Client: The target is tRNA threonylcarbamoyladenosine biosynthesis protein TsaE from Bdellovibrionales: MSDKKSLFQFEVDQISDYQKIIHAMKAFLSVKTCVLLHGDLAAGKTTFVQEFCRSFAIENVSSPTFSIHQSYKNTQIQIDHFDLYRLENAEDIETSGLWDVFAKDRGLIFIEWPSRIEIQDLPLDWKLFDVQFQVVSGEKRIVTVNLLN

The starting minibinder is: LNPFQEFVLEMYNKYGEEFLDEVPKMQEAYEEFSRENSDLSEEEFYEKSLKFLEKLKKEYEEKNQ

In silico complex, binder last:
């Protein structure tokens, strides 16, 4: 009986280990996919997004911690990367353009610090991944991938 | 889950993380299979999909045995 579906769990010691996570997740992507990234500062969330983008041949990905939103596009895919850490209220979220991105008919959205929003407010027609980064020691992480819907 | 996604989970559970490196190639193959068989009924497509995925499984096992 699955409900909230736990799909994969990975031990990550180096950046190249993200490739197996990305390969697995790509088989489960839909036309509208949102990836919620949980974890403390420096847990590897932004690096994971950079590697995900690189798998679509999108380079030069920068952190959106200060800019809030970074957008990347090529002939295959539109990727929007949000970091909600600095946002405090619903008006901040509205101004960030997050809801405008969810209004599109396709795309891949990464959201760092998703606790700033209510998950139940996310549109029902988007596939939702929940990815948890847990620092174990030094460079080691445990990354757990769940499918919420 | 669609048949390919269930296949991926089955193979991950059986062979572990190393199987996942093959997923991109297998996904492309499954998509090509789907295009080549787009004129089949749903029932025929499903049955042929299972045979195709069994072929992928067998090829993986031979390569990695």
């Amino acid at each position: 009986m699955s409900d909230k579906k736990s799909l994969f769990q990975f031990e990550v010691d180096q950046i190249s280990d993200y490739q197996k996570i990305i390969h697995a997740m790509k088989a489960f992507l839909s036309v509208k996919t949102c990836v919620l990234l949980h974890g403390d500062l420096a847990a590897g969330k932004t690096t994971f997004v950079q590697e995900f983008c690189r798998s679509f041949a999108i380079e030069n990905v920068s952190s959106p911690t200060f800019s809030i939103h970074q957008s990347y596009k090529n002939t295959q895919i539109q990727i929007d990367h949000f970091d909600l850490y600095r946002l405090e209220n619903a008006e901040d979220i509205e101004t960030s353009g997050l809801w405008d991105v969810f209004a599109k008919d396709r795309g891949l959205i990464f959201i760092e610090w998703p606790s700033r929003i209510e998950i139940q407010d996310l549109p029902l027609d988007w596939k939702l991944f929940d990815v948890q980064f847990q620092v174990v020691s030094g460079e080691k992480r445990i990354v757990t991938v769940n499918l919420l819907n | 889950l669609n048949p390919f996604q269930e296949f991926v989970l089955e193979m991950y559970n059986k062979y572990g993380e190393e199987f996942l490196d093959e997923v991109p190639k297998m996904q492309e193959a499954y998509e090509e299979f789907s295009r080549e068989n787009s004129d089949l009924s749903e029932e025929e497509f499903y049955e042929k999909s299972l045979k195709f995925l069994e072929k992928l499984k067998k090829e993986y096992e031979e390569k990695n045995q």

Consultant: All structures and binding outcomes here are computed, with none tested experimentally.

Client: Is binding enhanced by swapping the binder's phenylalanine 4 to leucine and leucine 9 to arginine?

Consultant: No, predicted binding is diminished. Phe4 only grazes target Ala27, but Leu9 rests against target Leu7, Phe8 and Phe28. The mutant has no reliable placement. A charge probably suits that greasy patch poorly, though either swap could contribute.

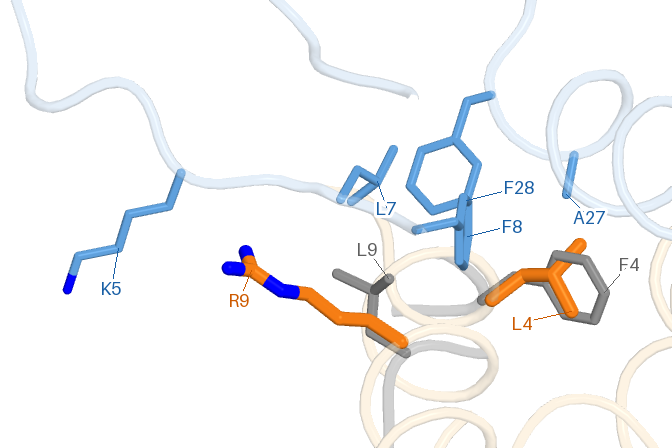
Leucine 9 to arginine and phenylalanine 4 to leucine, old side chains gray and new orange, with target Leu7, Phe8, Ala27 and Phe28 in blue. Here and below, any dashes link polar atoms that lie close in one sampled model; the description keeps to bonds found in a majority of the models.

Client: Do glutamine 5 to phenylalanine and proline 24 to glutamine make it bind better?

Consultant: No, it is predicted to bind far worse. Gln5, in the first helix, hydrogen-bonds to the backbone of target Ala27 and leans on target Phe28. Pro24, in the second, meets target His23. The mutant's docking is uncertain, but phenylalanine's side chain cannot supply that bond.

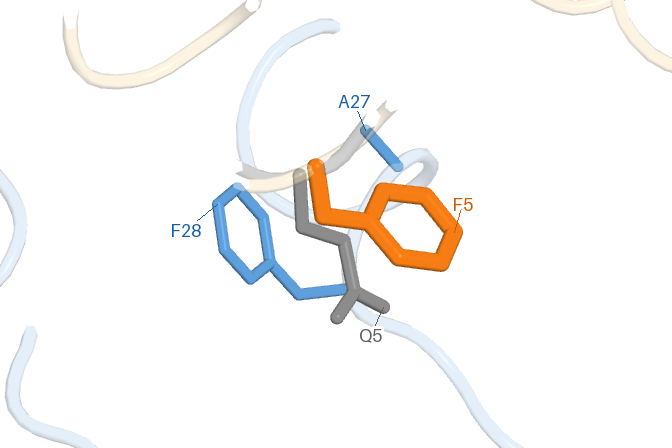
Glutamine 5 to phenylalanine, overlaid on the earlier pose beside target Ala27 and Phe28.

Client: Does binding survive glutamine 5 to methionine and leucine 20 to glutamate intact?

Consultant: No, it weakens greatly in the model, with no convincing complex. Methionine lacks Gln5's amide, and glutamate puts a charge where Leu20 nestles among target Phe8, Phe10 and Ala24. Either could be costly.

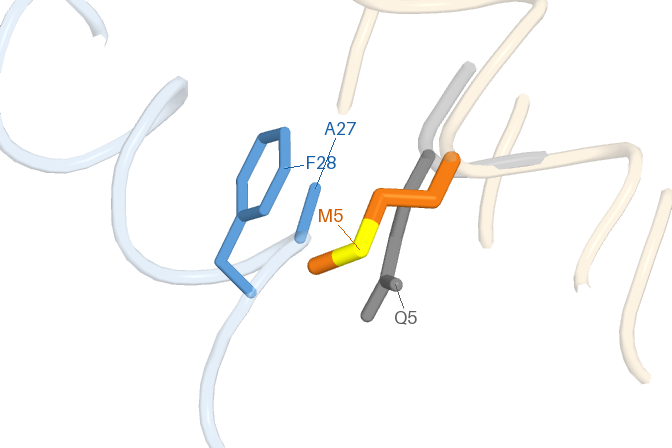
Glutamine 5 to methionine, overlaid on the earlier pose beside target Ala27 and Phe28.

Client: How do glutamine 5 to arginine and valine 8 to leucine affect the bound state?

Consultant: The modelled bound state is strongly destabilised. Both original residues touch target Phe28. Larger ones may crowd it, though no dependable structure emerges to show this.

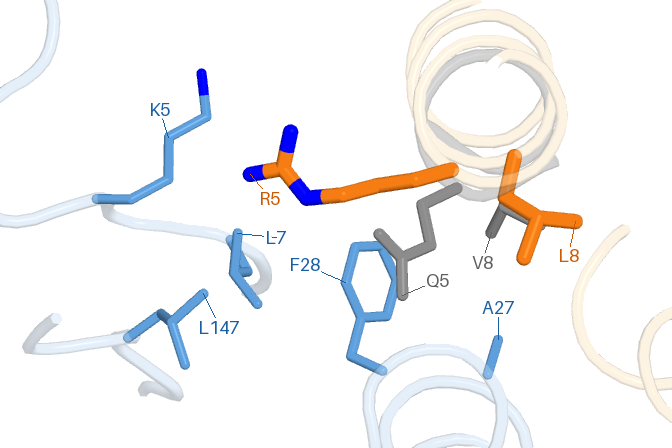
Glutamine 5 to arginine and valine 8 to leucine, overlaid on the earlier pose near target Leu7, Ala27 and Phe28.

Client: With leucine 9 to isoleucine and aspartate 21 to leucine, is binding tightened or loosened?

Consultant: Greatly tightened, the prediction says, making this the running best. Ile9 keeps target Leu7 and Phe28 but leaves Phe8. Asp21 hardly reaches target Lys20, whereas Leu21 lies against it, and binder Glu18 gains a salt bridge to it. Lysine's hydrocarbon stem and charged tip may favor that pairing, though neither swap is isolated.

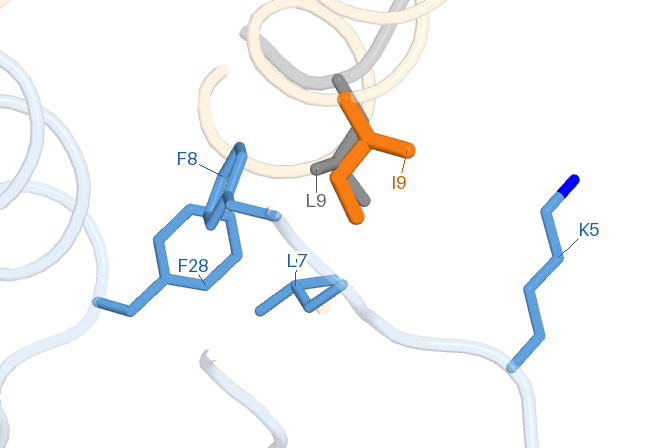
Leucine 9 to isoleucine, with target Leu7, Phe8 and Phe28.

Client: Is binding enhanced by glutamate 17 to proline and glutamine 27 to leucine?

Consultant: No, computed binding is diminished. Pro17 keeps target Phe10 but loses Glu17's packing and salt bridge with target Lys20. Leu27 keeps target Ala27 but loses a hydrogen bond to the backbone of target Lys26. Shedding both polar links with nothing in return may explain it.

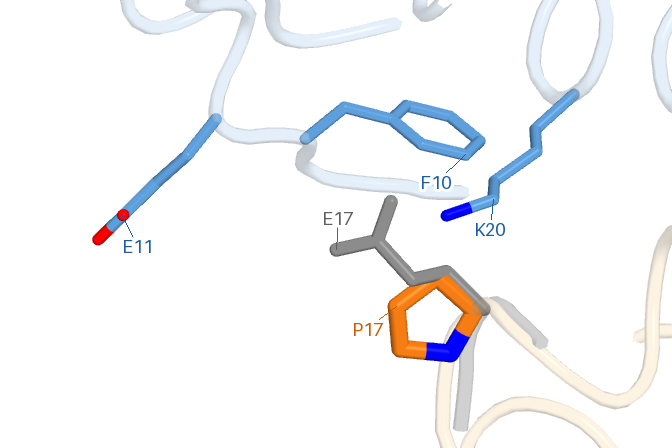
Glutamate 17 to proline, with target Phe10, Glu11 and Lys20.

Client: Do tyrosine 12 to phenylalanine and glutamate 18 to serine improve binding?

Consultant: No, much worse binding is expected. Phe12 touches target Phe8 and Phe10 but lacks the hydroxyl that bonds Tyr12 to the backbone of target Gln9. Ser18 gives up the bridge to target Lys20. The extra packing apparently cannot compensate.

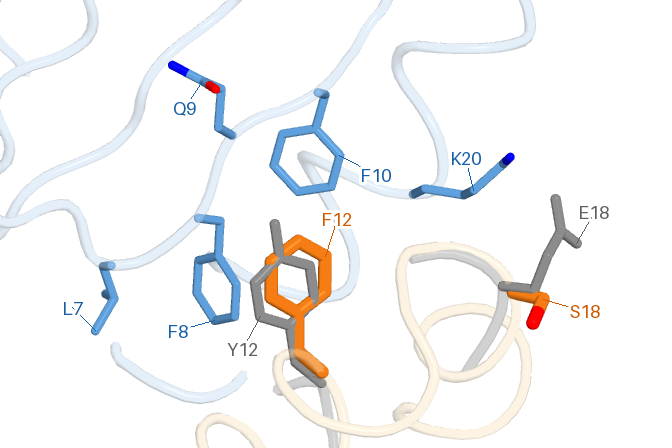
Tyrosine 12 to phenylalanine and glutamate 18 to serine, with target Phe8, Gln9, Phe10 and Lys20.

Client: Does binding survive leucine 21 to valine and valine 23 to aspartate?

Consultant: No, predicted binding weakens sharply. The shorter Val21 loses target Lys20, while Asp23, like Val23, only brushes the target helix. Glu18's bridge also goes, as do Val8's contact with target Phe28 and Gln27's with target Ala27, suggesting a wider shift.

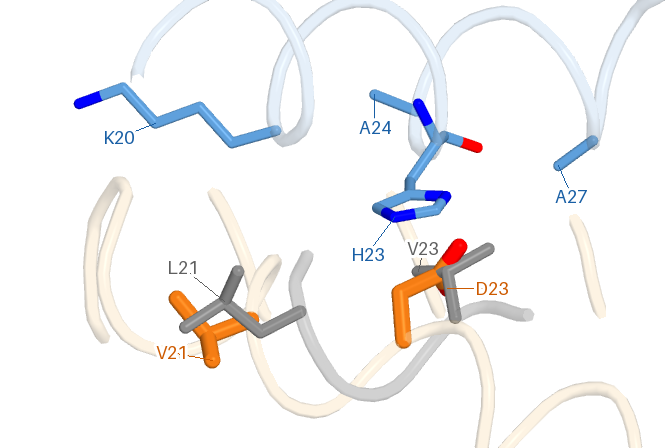
Valine 23 to aspartate and leucine 21 to valine, with target Lys20, His23, Ala24 and Ala27.

Client: What do leucine 20 to asparagine and glutamate 36 to lysine do to the bound state?

Consultant: It is greatly destabilised in the model. Asn20 retains target Phe10, Lys20 and Ala24, binder Tyr12 gains target Phe10, and binder position 36 makes no lasting contact either way. The contacts don't explain this loss.

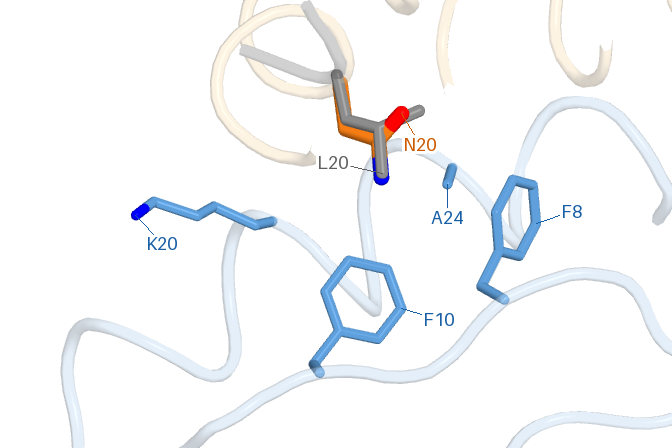
Leucine 20 to asparagine, with target Phe8, Phe10, Lys20 and Ala24.

Client: Do glutamine 5 to glutamate and glutamate 18 to lysine tighten or loosen binding?

Consultant: They loosen it greatly, by prediction. Glu5 keeps target Phe28 and trades the backbone bond for a salt bridge with target Lys127. Lys18 loses the bridge to target Lys20 and may repel it. The new charge pair seems a poor exchange.

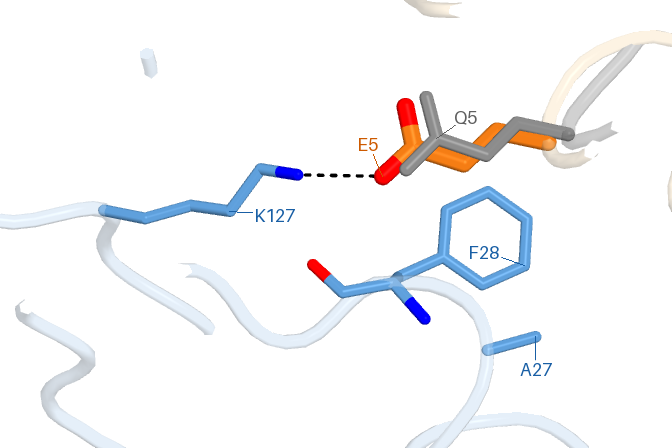
Glutamine 5 to glutamate, with target Ala27, Phe28 and Lys127.

Client: Is binding enhanced by glutamate 18 to alanine and valine 23 to methionine?

Consultant: No, modelled binding is diminished. The longer Met23 settles against target His23 and Ala27, which Val23 only skims, but Ala18 cannot bridge to target Lys20. That loss plausibly outweighs the gain.

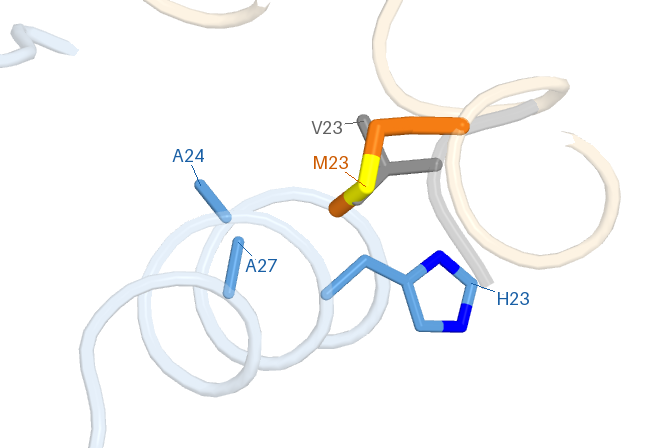
Valine 23 to methionine, with target His23, Ala24 and Ala27.

Client: Do glutamate 17 to proline and leucine 20 to threonine make it bind better?

Consultant: Yes, predicted binding goes up, and this mutant becomes the running best. Thr20 keeps target Phe10 and Ala24 while hydrogen-bonding to the backbone of target Lys20. Pro17 again forfeits a salt bridge, and binder Gln27 eases off target Ala27. Threonine's mix of methyl and hydroxyl may repay those losses, though it isn't tested alone.

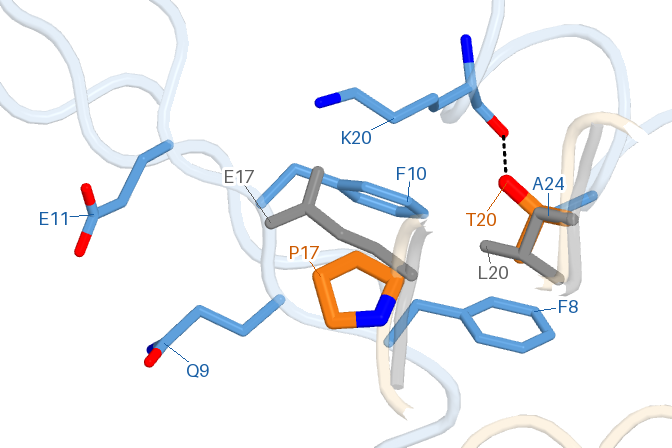
Leucine 20 to threonine and glutamate 17 to proline, with target Phe10, Lys20 and Ala24.

Client: Does binding survive glutamine 5 to arginine and glutamate 18 to threonine?

Consultant: No, it is expected to weaken severely, and the binder cannot be placed with confidence. Replacing the partners of both the target's Ala27 backbone and its Lys20 charge is the likely cause.

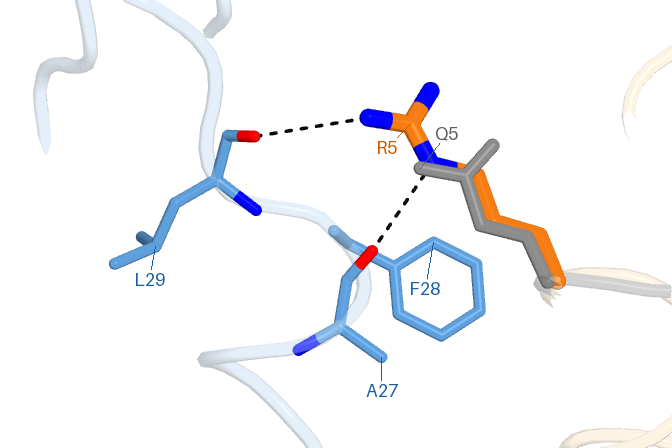
Glutamine 5 to arginine, with target Ala27, Phe28 and Leu29.

Client: How would you characterise the impact of leucine 1 to valine and isoleucine 9 to tyrosine?

Consultant: The computed bound state is heavily destabilised. Val1, in the opening loop, and Tyr9 both lose target Phe28, though Tyr9 keeps target Leu7. Binder Val8 shifts from target Phe8 to Ala27. Uncovering those aromatic rings probably hurts.

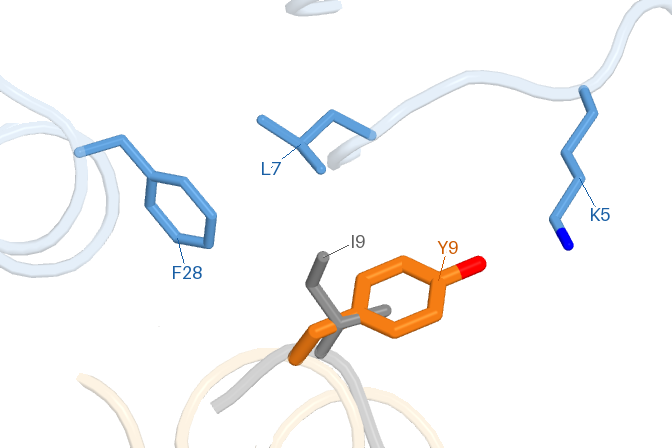
Isoleucine 9 to tyrosine, with target Lys5, Leu7 and Phe28.

Client: With leucine 1 to tyrosine and leucine 21 to isoleucine, is binding tightened or loosened?

Consultant: Much loosened, by the look of the model. Tyr1 keeps target Phe28 and adds target Leu147, while Ile21 still meets target Lys20. Binder Val23 loses target His23, but that hardly explains so large a drop.

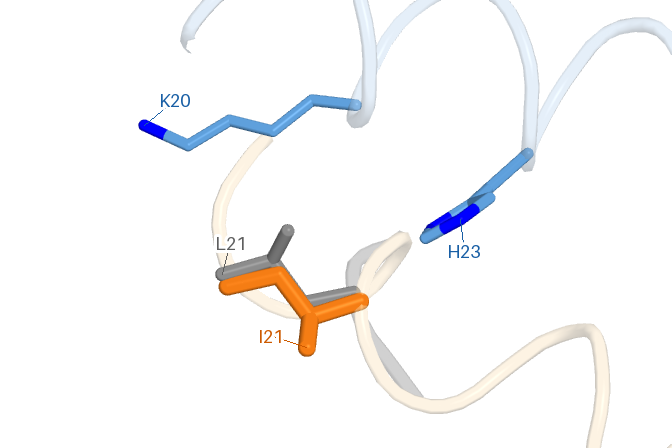
Leucine 21 to isoleucine, with target Lys20 and His23.

Client: Is binding enhanced by proline 24 to threonine and glutamine 27 to leucine?

Consultant: Yes, predicted binding is enhanced, giving a new running best. Thr24 keeps proline's contact with target His23 and adds a hydrogen bond to it. Leu27, like Gln27, only skims target Lys26 and Ala27. The new bond is a plausible reason, though the swaps come together.

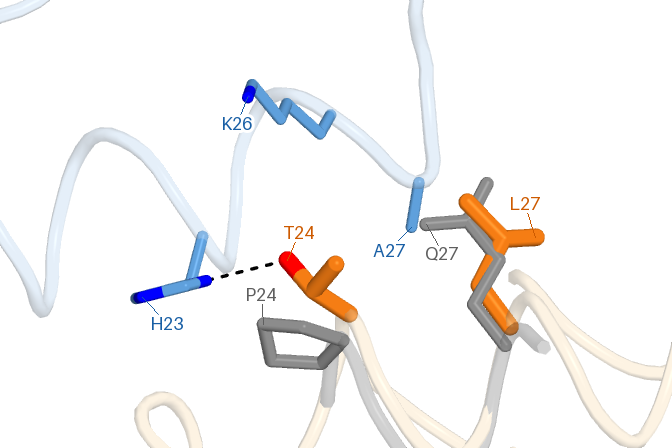
Proline 24 to threonine and glutamine 27 to leucine, with target His23, Lys26 and Ala27.

Client: Do leucine 21 to aspartate and threonine 24 to proline improve binding?

Consultant: No, it binds worse in the model. Asp21 forms a salt bridge with target Lys20 and a hydrogen bond with target His23, but abandons Leu21's packing against target Gln19 and Lys20. Pro24 loses threonine's hydrogen bond. Competition from water may limit the value of aspartate's links.

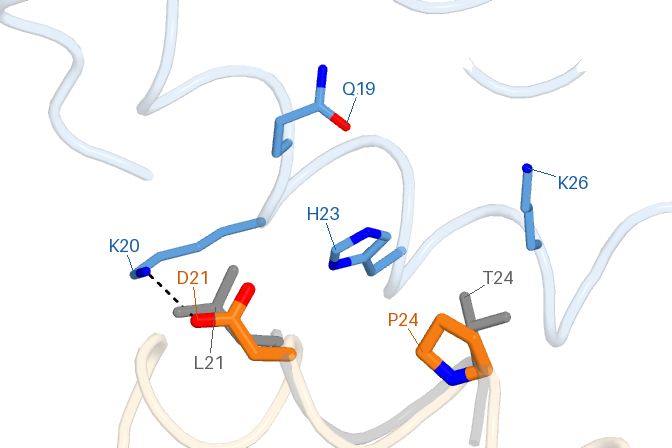
Leucine 21 to aspartate and threonine 24 to proline, with target Gln19, Lys20 and His23.

Client: Does binding survive phenylalanine 4 to isoleucine and tyrosine 12 to arginine?

Consultant: No, computed binding weakens greatly, leaving no trustworthy arrangement. In the running best, Phe4 covers target Ala27, while Tyr12 lies on target Phe8 and bonds to the backbone of target Gln9. Losing either ring could matter.

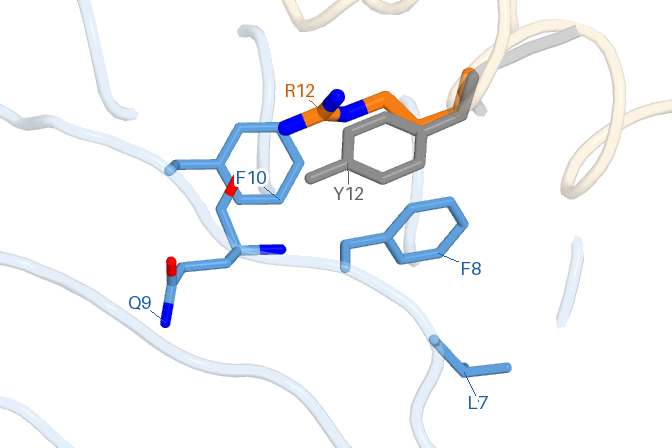
Tyrosine 12 to arginine, overlaid on the earlier pose beside target Phe8, Gln9 and Phe10.

Client: Which design is best overall?

Consultant: The one carrying Ile9, Pro17, Thr20, Leu21, Thr24 and Leu27. It has a confidently modelled interface and is predicted to bind far better than the start: LNPFQEFVIEMYNKYGPEFTLEVTKMLEAYEEFSRENSDLSEEEFYEKSLKFLEKLKKEYEEKNQ

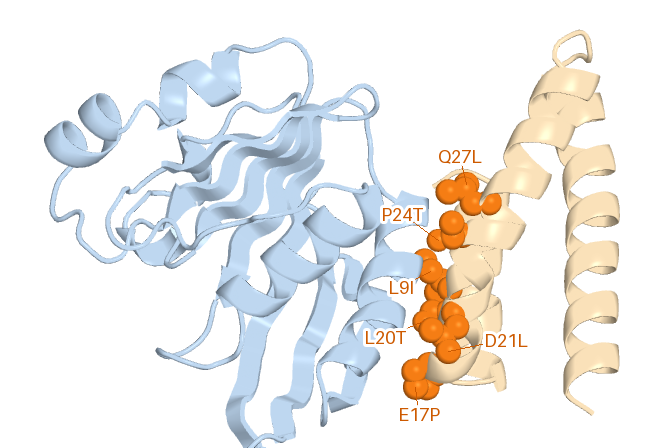
The final complex, target pale blue and binder pale orange, with side chains that differ from the start as orange spheres.

Client: What does this target want from a binder?

Consultant: The predictions favor hydrophobic cover for the target's Leu7, Phe8, Ala27 and Phe28, supplied by binder Leu1, Phe4, Val8 and Ile9. Alongside, the binder's Gln5 amide and Tyr12 hydroxyl bond to the target backbone.

On the binder's second helix, they favor acidic Glu18 and nonpolar Leu21 around target Lys20, and small threonines that both pack and hydrogen-bond: Thr20 to the backbone of target Lys20, and Thr24 to target His23. Binder Pro17 and Val23 add packing against target Phe10 and His23, respectively.

They disfavor mutants that replace Gln5, Tyr12 or Glu18, put arginine or tyrosine at binder position 9, or put glutamate or asparagine at 20. Since every swap comes paired, these preferences are inferences: Pro17 and Leu27 lower predicted binding together, yet each belongs to an improved mutant when accompanied by a threonine swap.